# Reading a Binder Against the Head-Tail Adaptor Protein

A small protein that wants to hold this target faces a mixed surface. Part of it is greasy, the kind of patch that welcomes hydrophobic side chains. Around that patch sit lysines and arginines, whose positive charges want polar or acidic company, and beside it run loops and strand edges with exposed backbone. A binder has to satisfy all three at once.

The target is the head-tail adaptor protein from Caldilinea sp., and the sequence used here may be only one domain of it. Proteins of this family help join the head of a virus particle to its tail. Every structure and binding outcome below was computed by a model, and none was measured.

Target sequence: MASSVVGKNQAATAFNKVWRMLGKPTLSIVVPISEWVLPTGVNYSRHYDQFVDENGVAVNVDWASQPSLSSPFLTRQAPRSVRLQLPGQSTVNEMTVVLPWSSIAQERIAAAWGVNINGQIYRVRSWECQPAGVDDPASIAVQLAEENR

Starting binder, a 93-residue minibinder: SSYFSFVDEFDEDEKAFFKKIAIFILSEYEGISKEELKKKSIDELRRELERLARESEDFREFLRENLEDFLFFIEMVDPPGRGIVERMLEELQ

Structure prediction before any mutation:
Amino acid sequence: MASSVVGKNQAATAFNKVWRMLGKPTLSIVVPISEWVLPTGVNYSRHYDQFVDENGVAVNVDWASQPSLSSPFLTRQAPRSVRLQLPGQSTVNEMTVVLPWSSIAQERIAAAWGVNINGQIYRVRSWECQPAGVDDPASIAVQLAEENR
Amino acid sequence: SSYFSFVDEFDEDEKAFFKKIAIFILSEYEGISKEELKKKSIDELRRELERLARESEDFREFLRENLEDFLFFIEMVDPPGRGIVERMLEELQ
């Protein structure tokens, strides 16, 4: 049906206009640990769920230096009432972001270790294509939660 | 007619969002750099939008088309942003 193609083009055009109006924000989708670039002699221990050196001693490996895929994004601002409630009623910061769809973006979100927005790491709770159930969606909606606060 | 006078009633967050719209529209329509437009006050930007809307049917159509595109993503932009865009569209009718 021609309307689905028209709807995707209209959605992509509108995304770009809002994205440009808001200053072209981008996020980074950090690759799964199996693809991390590790210092010499450092390996990931699945048993201890941590990185270790040649002597088995724990090593910090910085997620910020790992490969990532950059993507435009838009986010909903938190409602004012949610911000007032969260500091006193919740320990978890969550947000929804929307990315332009591509098969590579979808694959990277599905396998992501985390998503970096302005230096803050978030875990992917869920994601869905919009519209759902089509071969060529317009966007990916991603539910993010801040890592361990 | 007096376009966009309702901006005087906006709170600080609403004024900030209106200013983003104004900067984008004026930058796209007139080609003025966004950096230069950011130096202007909200009142200066509103008055320029009003002047163009009074004087130019082409501008009114340009503005309407962009506002309709913005409204398409209103759920993602901000509840105050939806109200602002809807009121601007109503005045262009």
């Amino acid at each position: 049906m021609a309307s689905s193609v028209v709807g995707k083009n209209q959605a992509a055009t509108a995304f770009n206009k809002v994205w440009r109006m808001l200053g072209k924000p981008t996020l980074s989708i950090v690759v799964p640990i199996s693809e991390w670039v590790l210092p010499t002699g450092v390996n990931y221990s699945r048993h201890y769920d941590q990185f270790v050196d040649e002597n088995g001693v724990a090593v910090n490996v910085d997620w910020a230096s790992q490969p990532s895929l950059s993507s435009p994004f838009l986010t909903r601002q938190a409602p004012r009432s949610v911000r007032l409630q969260l500091p006193g009623q919740s320990t978890v910061n969550e947000m929804t972001v929307v990315l332009p769809w591509s098969s590579i973006a979808q694959e990277r979100i599905a396998a992501a270790w985390g998503v970096n927005i302005n230096g803050q790491i978030y875990r992917v709770r869920s994601w869905e294509c919009q519209p759902a159930g089509v071969d060529d969606p317009a966007s990916i909606a991603v539910q993010l939660a801040e890592e361990n606060r | 007619s007096s376009y966009f006078s309702f901006v005087d009633e906006f709170d600080e967050d609403e004024k900030a969002f209106f200013k983003k719209i104004a900067i984008f529209i004026l930058s796209e329509y007139e080609g003025i750099s966004k950096e230069e437009l950011k130096k202007k006050s909200i009142d200066e930007l509103r008055r320029e939008l009003e002047r163009l809307a009074r004087e130019s049917e082409d501008f009114r159509e340009f503005l309407r088309e962009n506002l309709e595109d913005f409204l398409f993503f209103i759920e993602m932009v901000d509840p105050p942003g939806r109200g602002i865009v809807e009121r601007m569209l109503e005045e262009l009718q």

## The starting interface

The binder meets the target mainly through two of its helices. On helix 2, F17, I21 and F24 rest against the target's M21, with F24 also touching R20, and E28 forms a salt bridge with R20. On helix 5, N66 and D69 engage K17, while F70, F72 and F73 cover the greasy stretch from A11 to M21. K34 on helix 3 hydrogen-bonds to the backbone of R20, and D78, in a loop, lies against Q77. Each variant below is built on the best design so far, the incumbent.

## Helix 5 along the target's first helix

The first variant is F17Y + F70Y, a pair of substitutions that each add a hydroxyl to a ring. For this pair and binding to the target, the predicted direction is downward, so the incumbent stays. F17 sits against M21, and F70 spans K17, V18 and M21. With both tyrosines in place the model no longer settles on a trustworthy arrangement, so the new contacts can't be read. Added polarity may suit the greasy side of M21 poorly, but the pair doesn't show which tyrosine matters.

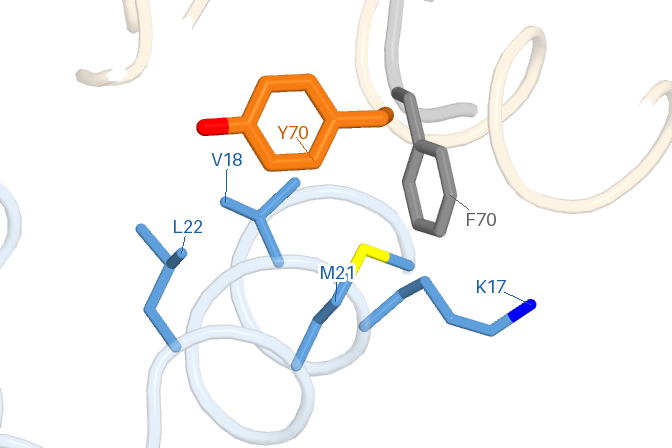
Close-up of F70Y near the target's K17, V18, M21 and L22, with the old side chain in gray, the new one in orange and the target's residues in blue. These views use one predicted model apiece and draw its polar contacts as dashes; the description keeps to bonds found in a majority of the models.

The next variant is D69N, which removes a negative charge from helix 5. With D69N engineered in, the target is predicted to find the binder an unchanged partner, and the incumbent stays. D69 touches K17 and forms a salt bridge with it. N69 gives up the salt bridge, but still lies against K17 and reaches A14 as well. The retained contact may be enough to offset the lost charge pair.

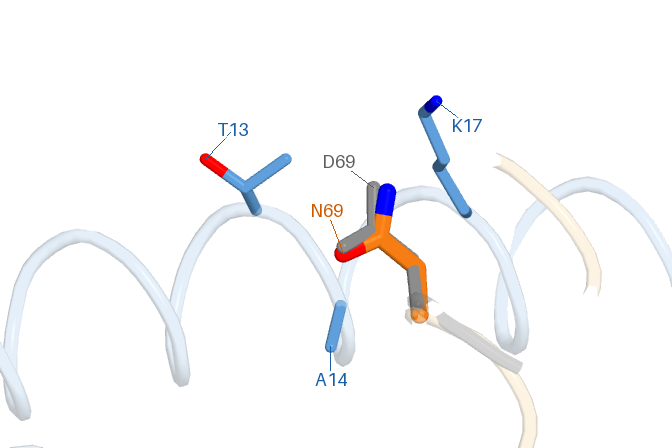
Close-up of D69N beside the target's T13, A14 and K17.

Variant N66D + F73R puts one new acid and one new base on helix 5. It behaves as a severely compromised binder in the prediction, and is set aside. In the incumbent, N66 hydrogen-bonds to K17 and F73 nestles among A14, F15 and V18. The modelled pose of the double variant is too uncertain to give contacts for either new residue. A charged arginine is an awkward replacement for a ring in such greasy surroundings, which may be part of the problem, though the two substitutions can't be separated here.

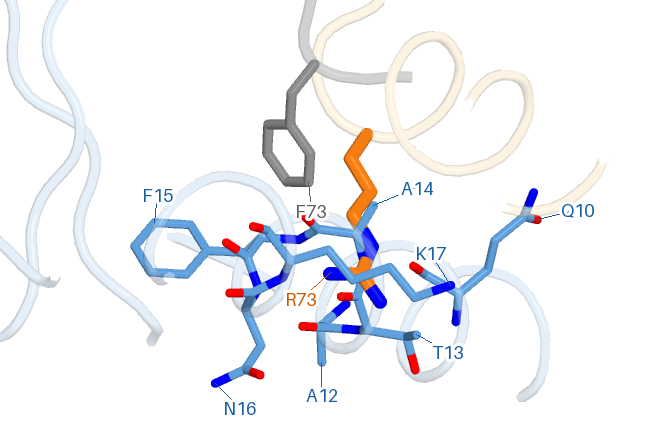
Close-up of F73R laid onto the earlier design's pose, near the target's A14, F15 and K17.

Variant F73Y returns to position 73 with a gentler change, keeping the ring and adding a hydroxyl. It seems that F73Y, placed in the incumbent, is strongly favorable to predicted binding, and it becomes the new incumbent. Y73 keeps A14 and F15, and trades V18 for L74. Further along helix 5, M76 now touches T75 and T96, and V77 picks up V18. That wider contact is a plausible reason for the large gain.

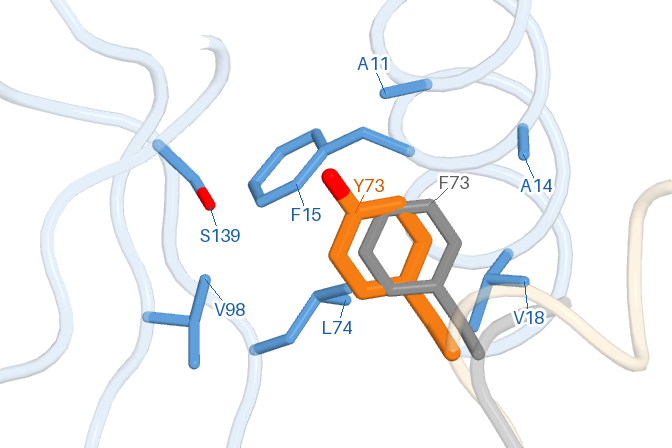
Close-up of F73Y among the target's A14, F15, V18 and L74.

## From the outer helix to the strand edge

Variant K38R swaps one positive side chain for another on helix 3. The substitution spares predicted affinity for the target, and the incumbent is kept. Neither K38 nor R38 makes a steady contact with the target, and the charge is the same, so the flat result is no surprise.

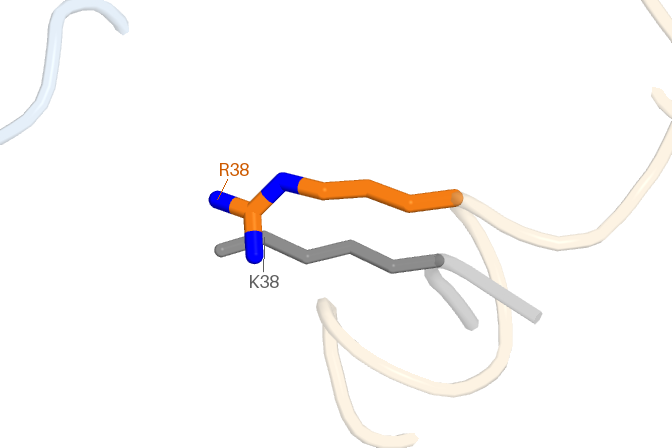
Close-up of K38R, with no target residue close enough to be drawn.

Variant F24L + P79A trims two positions, one on helix 2 and one on helix 6. For this pair and binding to the target, the predicted direction is sharply downward, and the incumbent stands. F24 now covers K17, R20 and M21, while the binder's P79 rests on the target's R76. The model finds no reliable pose for the variant, so the fate of those contacts is unknown. Leucine lacks the aromatic face that F24 offers, which may contribute, but the loss can't be assigned to either position.

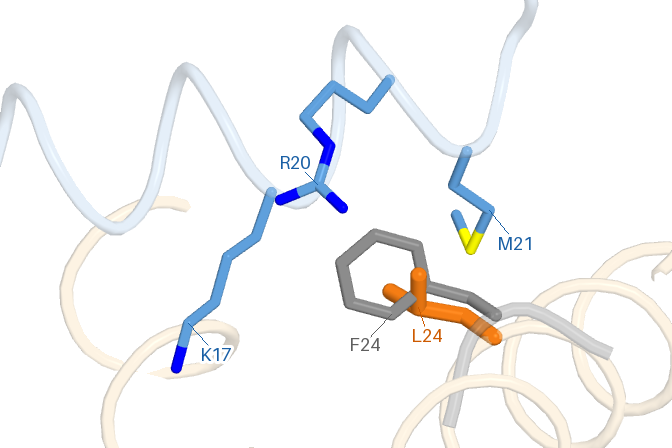
Close-up of F24L beside the target's K17, R20 and M21.

Variant M76I + V77R alters two neighbors at the end of helix 5. With both engineered in, the target is predicted to find a far looser partner, so neither is carried forward. M76 had spanned T75, T96, V97 and V98, whereas I76 only grazes T75, R76 and Q77. V77 had sat against V18, L22 and L74, with a backbone-to-backbone hydrogen bond to Q77. R77 loses that bond and has only slight contact with L22 and T75, and the binder's P79 lets go of R76. A charged side chain probably fits poorly where V77 met greasy residues, though M76I may share the blame.

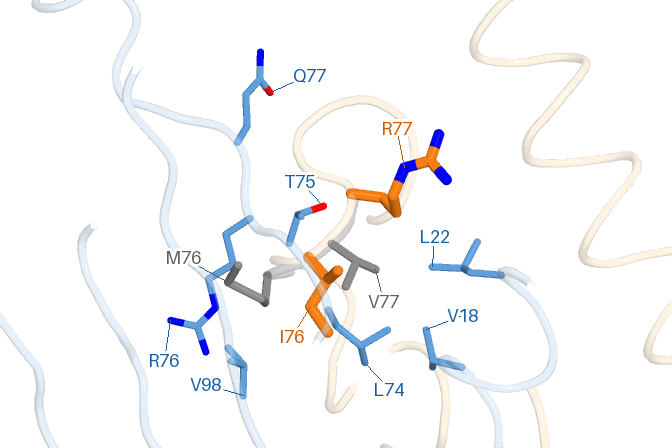
Close-up of M76I + V77R against the target's V18, L22, L74, T75 and V98.

Variant D69L goes further than D69N, replacing the acid with a purely greasy side chain. It behaves as a binder equivalent to the incumbent in the prediction, which therefore stays as it was. The salt bridge with K17 disappears, yet L69 still lies against A14 and K17, just as D69 does. Together with D69N, this suggests that contact matters more than charge at position 69.

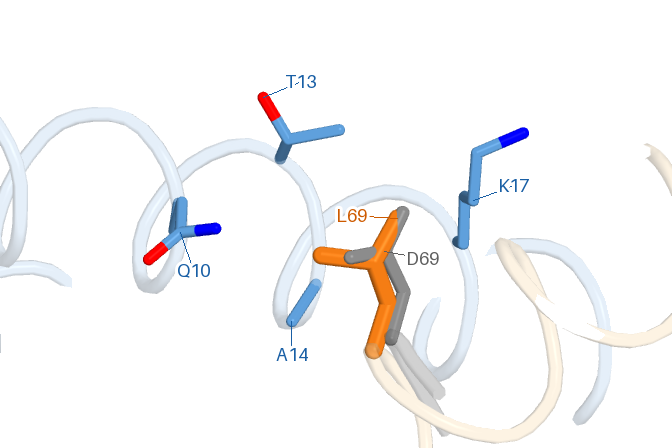
Close-up of D69L near the target's A14 and K17.

## The R20 side and its surroundings

Variant E28S replaces a long acidic side chain on helix 2 with a short neutral one. It seems that E28S, placed in the incumbent, is strongly unfavorable to predicted binding, and E28 remains. E28 forms a salt bridge with R20, while S28 has no steady contact with the target. M76 also loses its touch on T96. Serine has no charge to offer R20, which is the likeliest reason for the large drop.

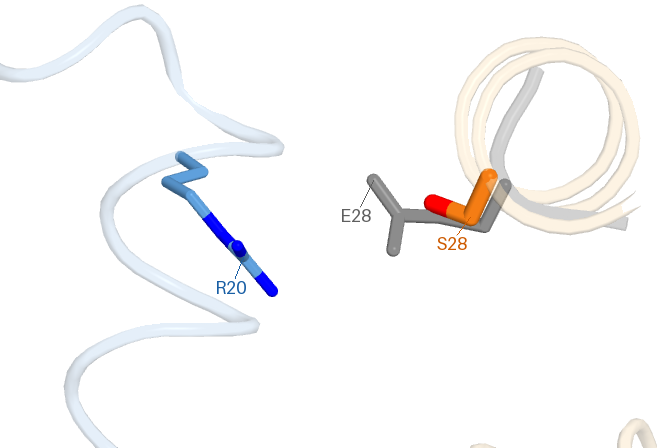
Close-up of E28S facing the target's R20.

Variant K34M + M76V changes helix 3 and the end of helix 5 together. The pair boosts predicted affinity for the target, by a plain rather than a large margin, and both substitutions are carried forward. In the incumbent K34 only grazes R20, and M34 brushes R20 and M21. V76 gives up T75, T96 and V97, but holds V98, adds L74 and gains a backbone-to-backbone hydrogen bond with R76. Taking a positive charge away from R20 may help, but the pair doesn't show how much each change contributes.

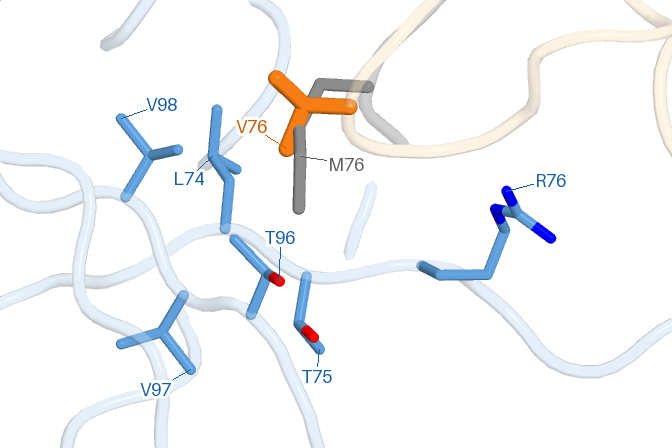
Close-up of M76V along the target's L74, R76, T96 and V98.

Variant N66D tests the acid at position 66 on its own. For N66D and binding to the target, the predicted direction is downward, and N66 is kept. N66 touches K17 and hydrogen-bonds to it. D66 still touches K17 and replaces the hydrogen bond with a salt bridge. On paper that looks like a fair exchange, so the contacts don't explain the loss.

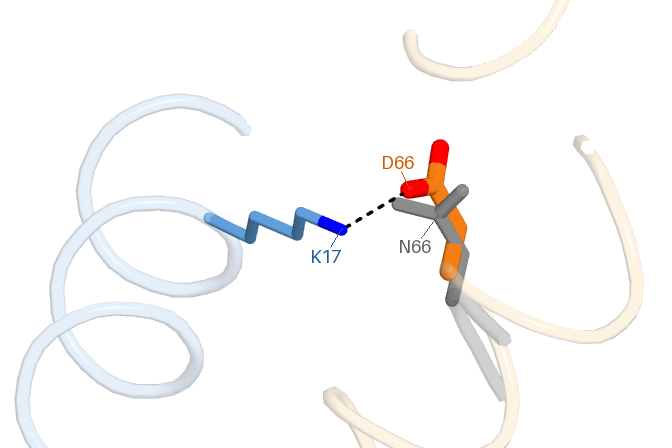
Close-up of N66D beside the target's K17.

## F24 and the positions around it

Variant F24V + M34Y shrinks a side chain on helix 2 and enlarges one on helix 3. With both in place, the target is predicted to find a far looser partner, and the incumbent holds. V24 keeps M21 but loses K17 and R20, and Y34 has no steady contact. E28 gains a salt bridge with K17 and Y73 gains V18, but neither rescues the design. Valine is simply smaller than phenylalanine and may cover too little, though M34Y could also contribute.

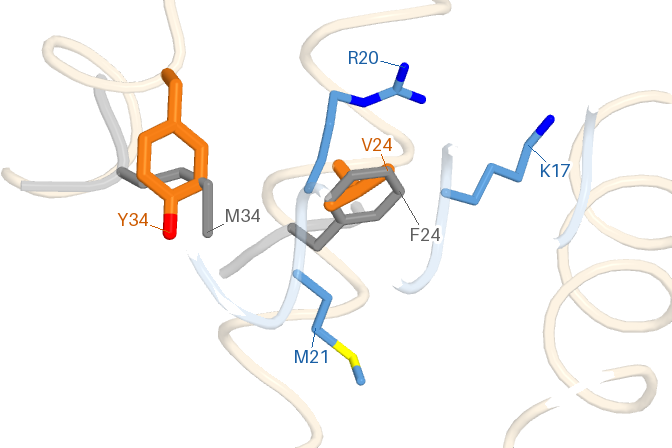
Close-up of F24V + M34Y near the target's K17, R20 and M21.

Variant F24V + N66W pairs the same valine with a bulky ring on helix 5. It behaves as a badly compromised binder in the prediction, and the incumbent is unchanged. F24 had covered K17, R20 and M21, and N66 had held K17, but the modelled pose is too unsure to show what replaces them. Tryptophan is much larger than asparagine and may crowd the K17 side, yet the two changes remain entangled.

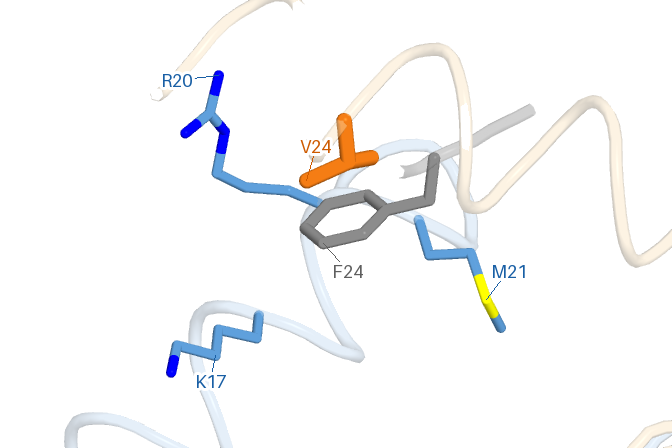
Close-up of F24V beside the target's K17, R20 and M21.

Variant P79Q replaces a rigid residue on helix 6 with a flexible polar one. It seems that P79Q, placed in the incumbent, is strongly unfavorable to predicted binding, and P79 stays. The binder's P79 rests on the target's R76, while Q79 only grazes Q77. I21 gains M21, but V77 loses V18. Glutamine's flexibility may make a settled contact harder to keep here.

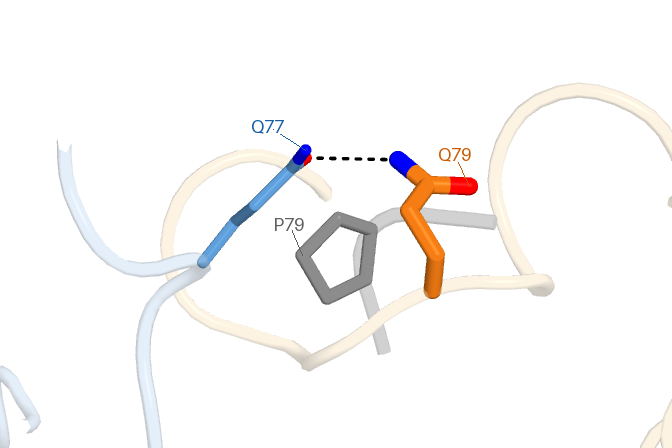
Close-up of P79Q near the target's Q77, with the old binder laid onto the new pose.

Variant F24E places an acid where the ring faces K17, R20 and M21. The mutation heavily compromises predicted affinity for the target, and F24 is retained. E24 touches K17 and M21 and forms a salt bridge with R20, but the whole pose shifts. F17 reaches L22, I21 reaches M21, and K20 hydrogen-bonds to the backbone of M21. In exchange, E28 loses its salt bridge with R20, and N66 and D69 no longer rest against K17. The new acid may be competing with E28 for R20.

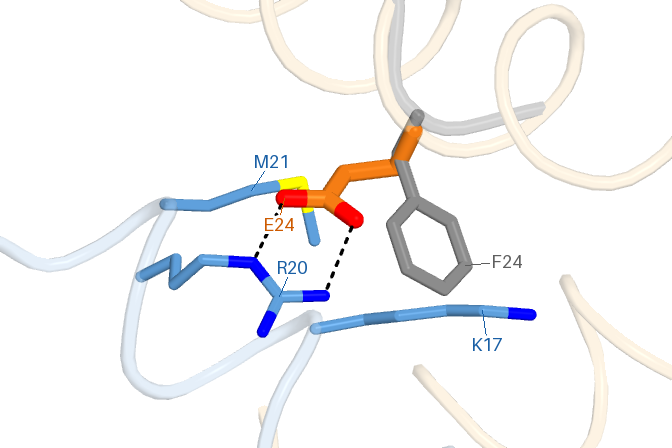
Close-up of F24E by the target's K17, R20 and M21, with the old binder laid onto the new pose.

## D13 and the target's loop

Variant D13N + N66I neutralizes an acid on helix 2 and makes position 66 greasy. For this pair and binding to the target, the predicted direction is steeply downward, and both original residues stay. D13 touches the target's P79 and hydrogen-bonds to S81 and to the backbone of R80 and S81. N13 keeps no steady contact, and I66 has none with K17. Isoleucine's side chain can't form the hydrogen bond that N66 makes, which may matter, but the pair leaves the shares of the loss unresolved.

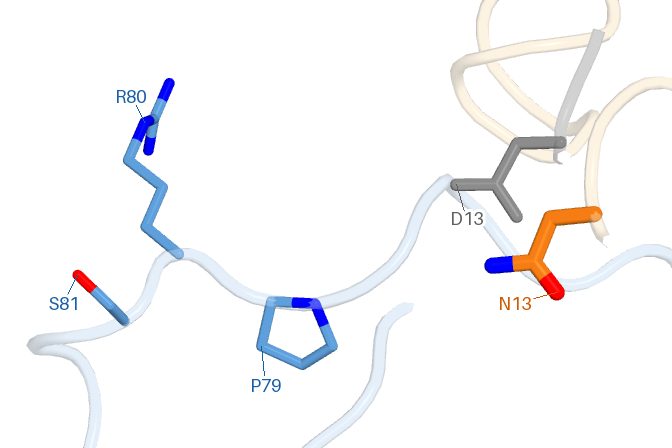
Close-up of D13N by the target's P79, R80 and S81.

The best design overall is therefore the start plus F73Y, K34M and M76V, and it is predicted to bind far better than the start.

Final binder: SSYFSFVDEFDEDEKAFFKKIAIFILSEYEGISMEELKKKSIDELRRELERLARESEDFREFLRENLEDFLFYIEVVDPPGRGIVERMLEELQ

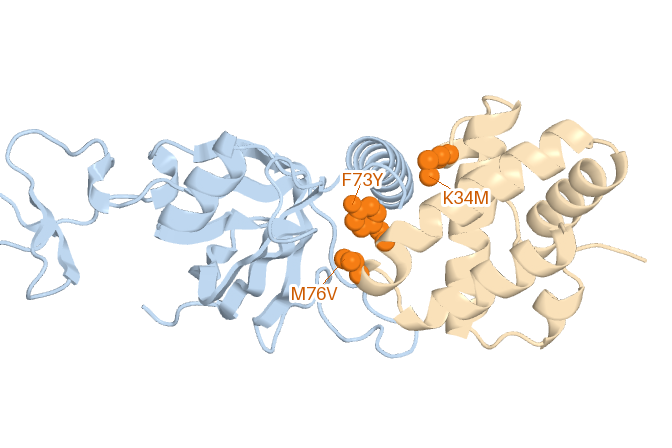
The whole final complex, with the target in pale blue, the binder in pale orange and the side chains that differ from the start as orange spheres.

## What this target wants from a binder

The predictions favor an aromatic ring at position 24, lying over K17, R20 and M21. Glutamate fails there on its own, and leucine and valine appear only in pairs that fare far worse. Position 28 wants an acid for R20, since serine alone costs a great deal. Position 73 favors tyrosine, near A14, F15 and L74; arginine there belongs to a failed pair.

At position 66, asparagine is the safest choice for K17. Aspartate alone is worse, and tryptophan and isoleucine sit in pairs that do badly. Position 69 is more forgiving, accepting aspartate, asparagine or leucine. Position 79 favors proline beside R76, with glutamine alone a large step down.

Other lessons are softer because the changes came together. Valine at 76 and methionine at 34 help as a pair. Keeping valine at 77, against V18, L22 and L74, looks wiser than adding a charge, and D13 looks worth keeping for the loop at R80 and S81. Phenylalanine at 17 and 70 is preferred to a tyrosine at both. Position 38, away from the target, tolerates lysine or arginine.

The broad pattern is a greasy and aromatic center, an acid held for R20, and a snug end to helix 5 along the target's L74 to Q77. What to avoid is a charge placed in the greasy center, or the assumption that any new salt bridge will pay for the contacts it disturbs.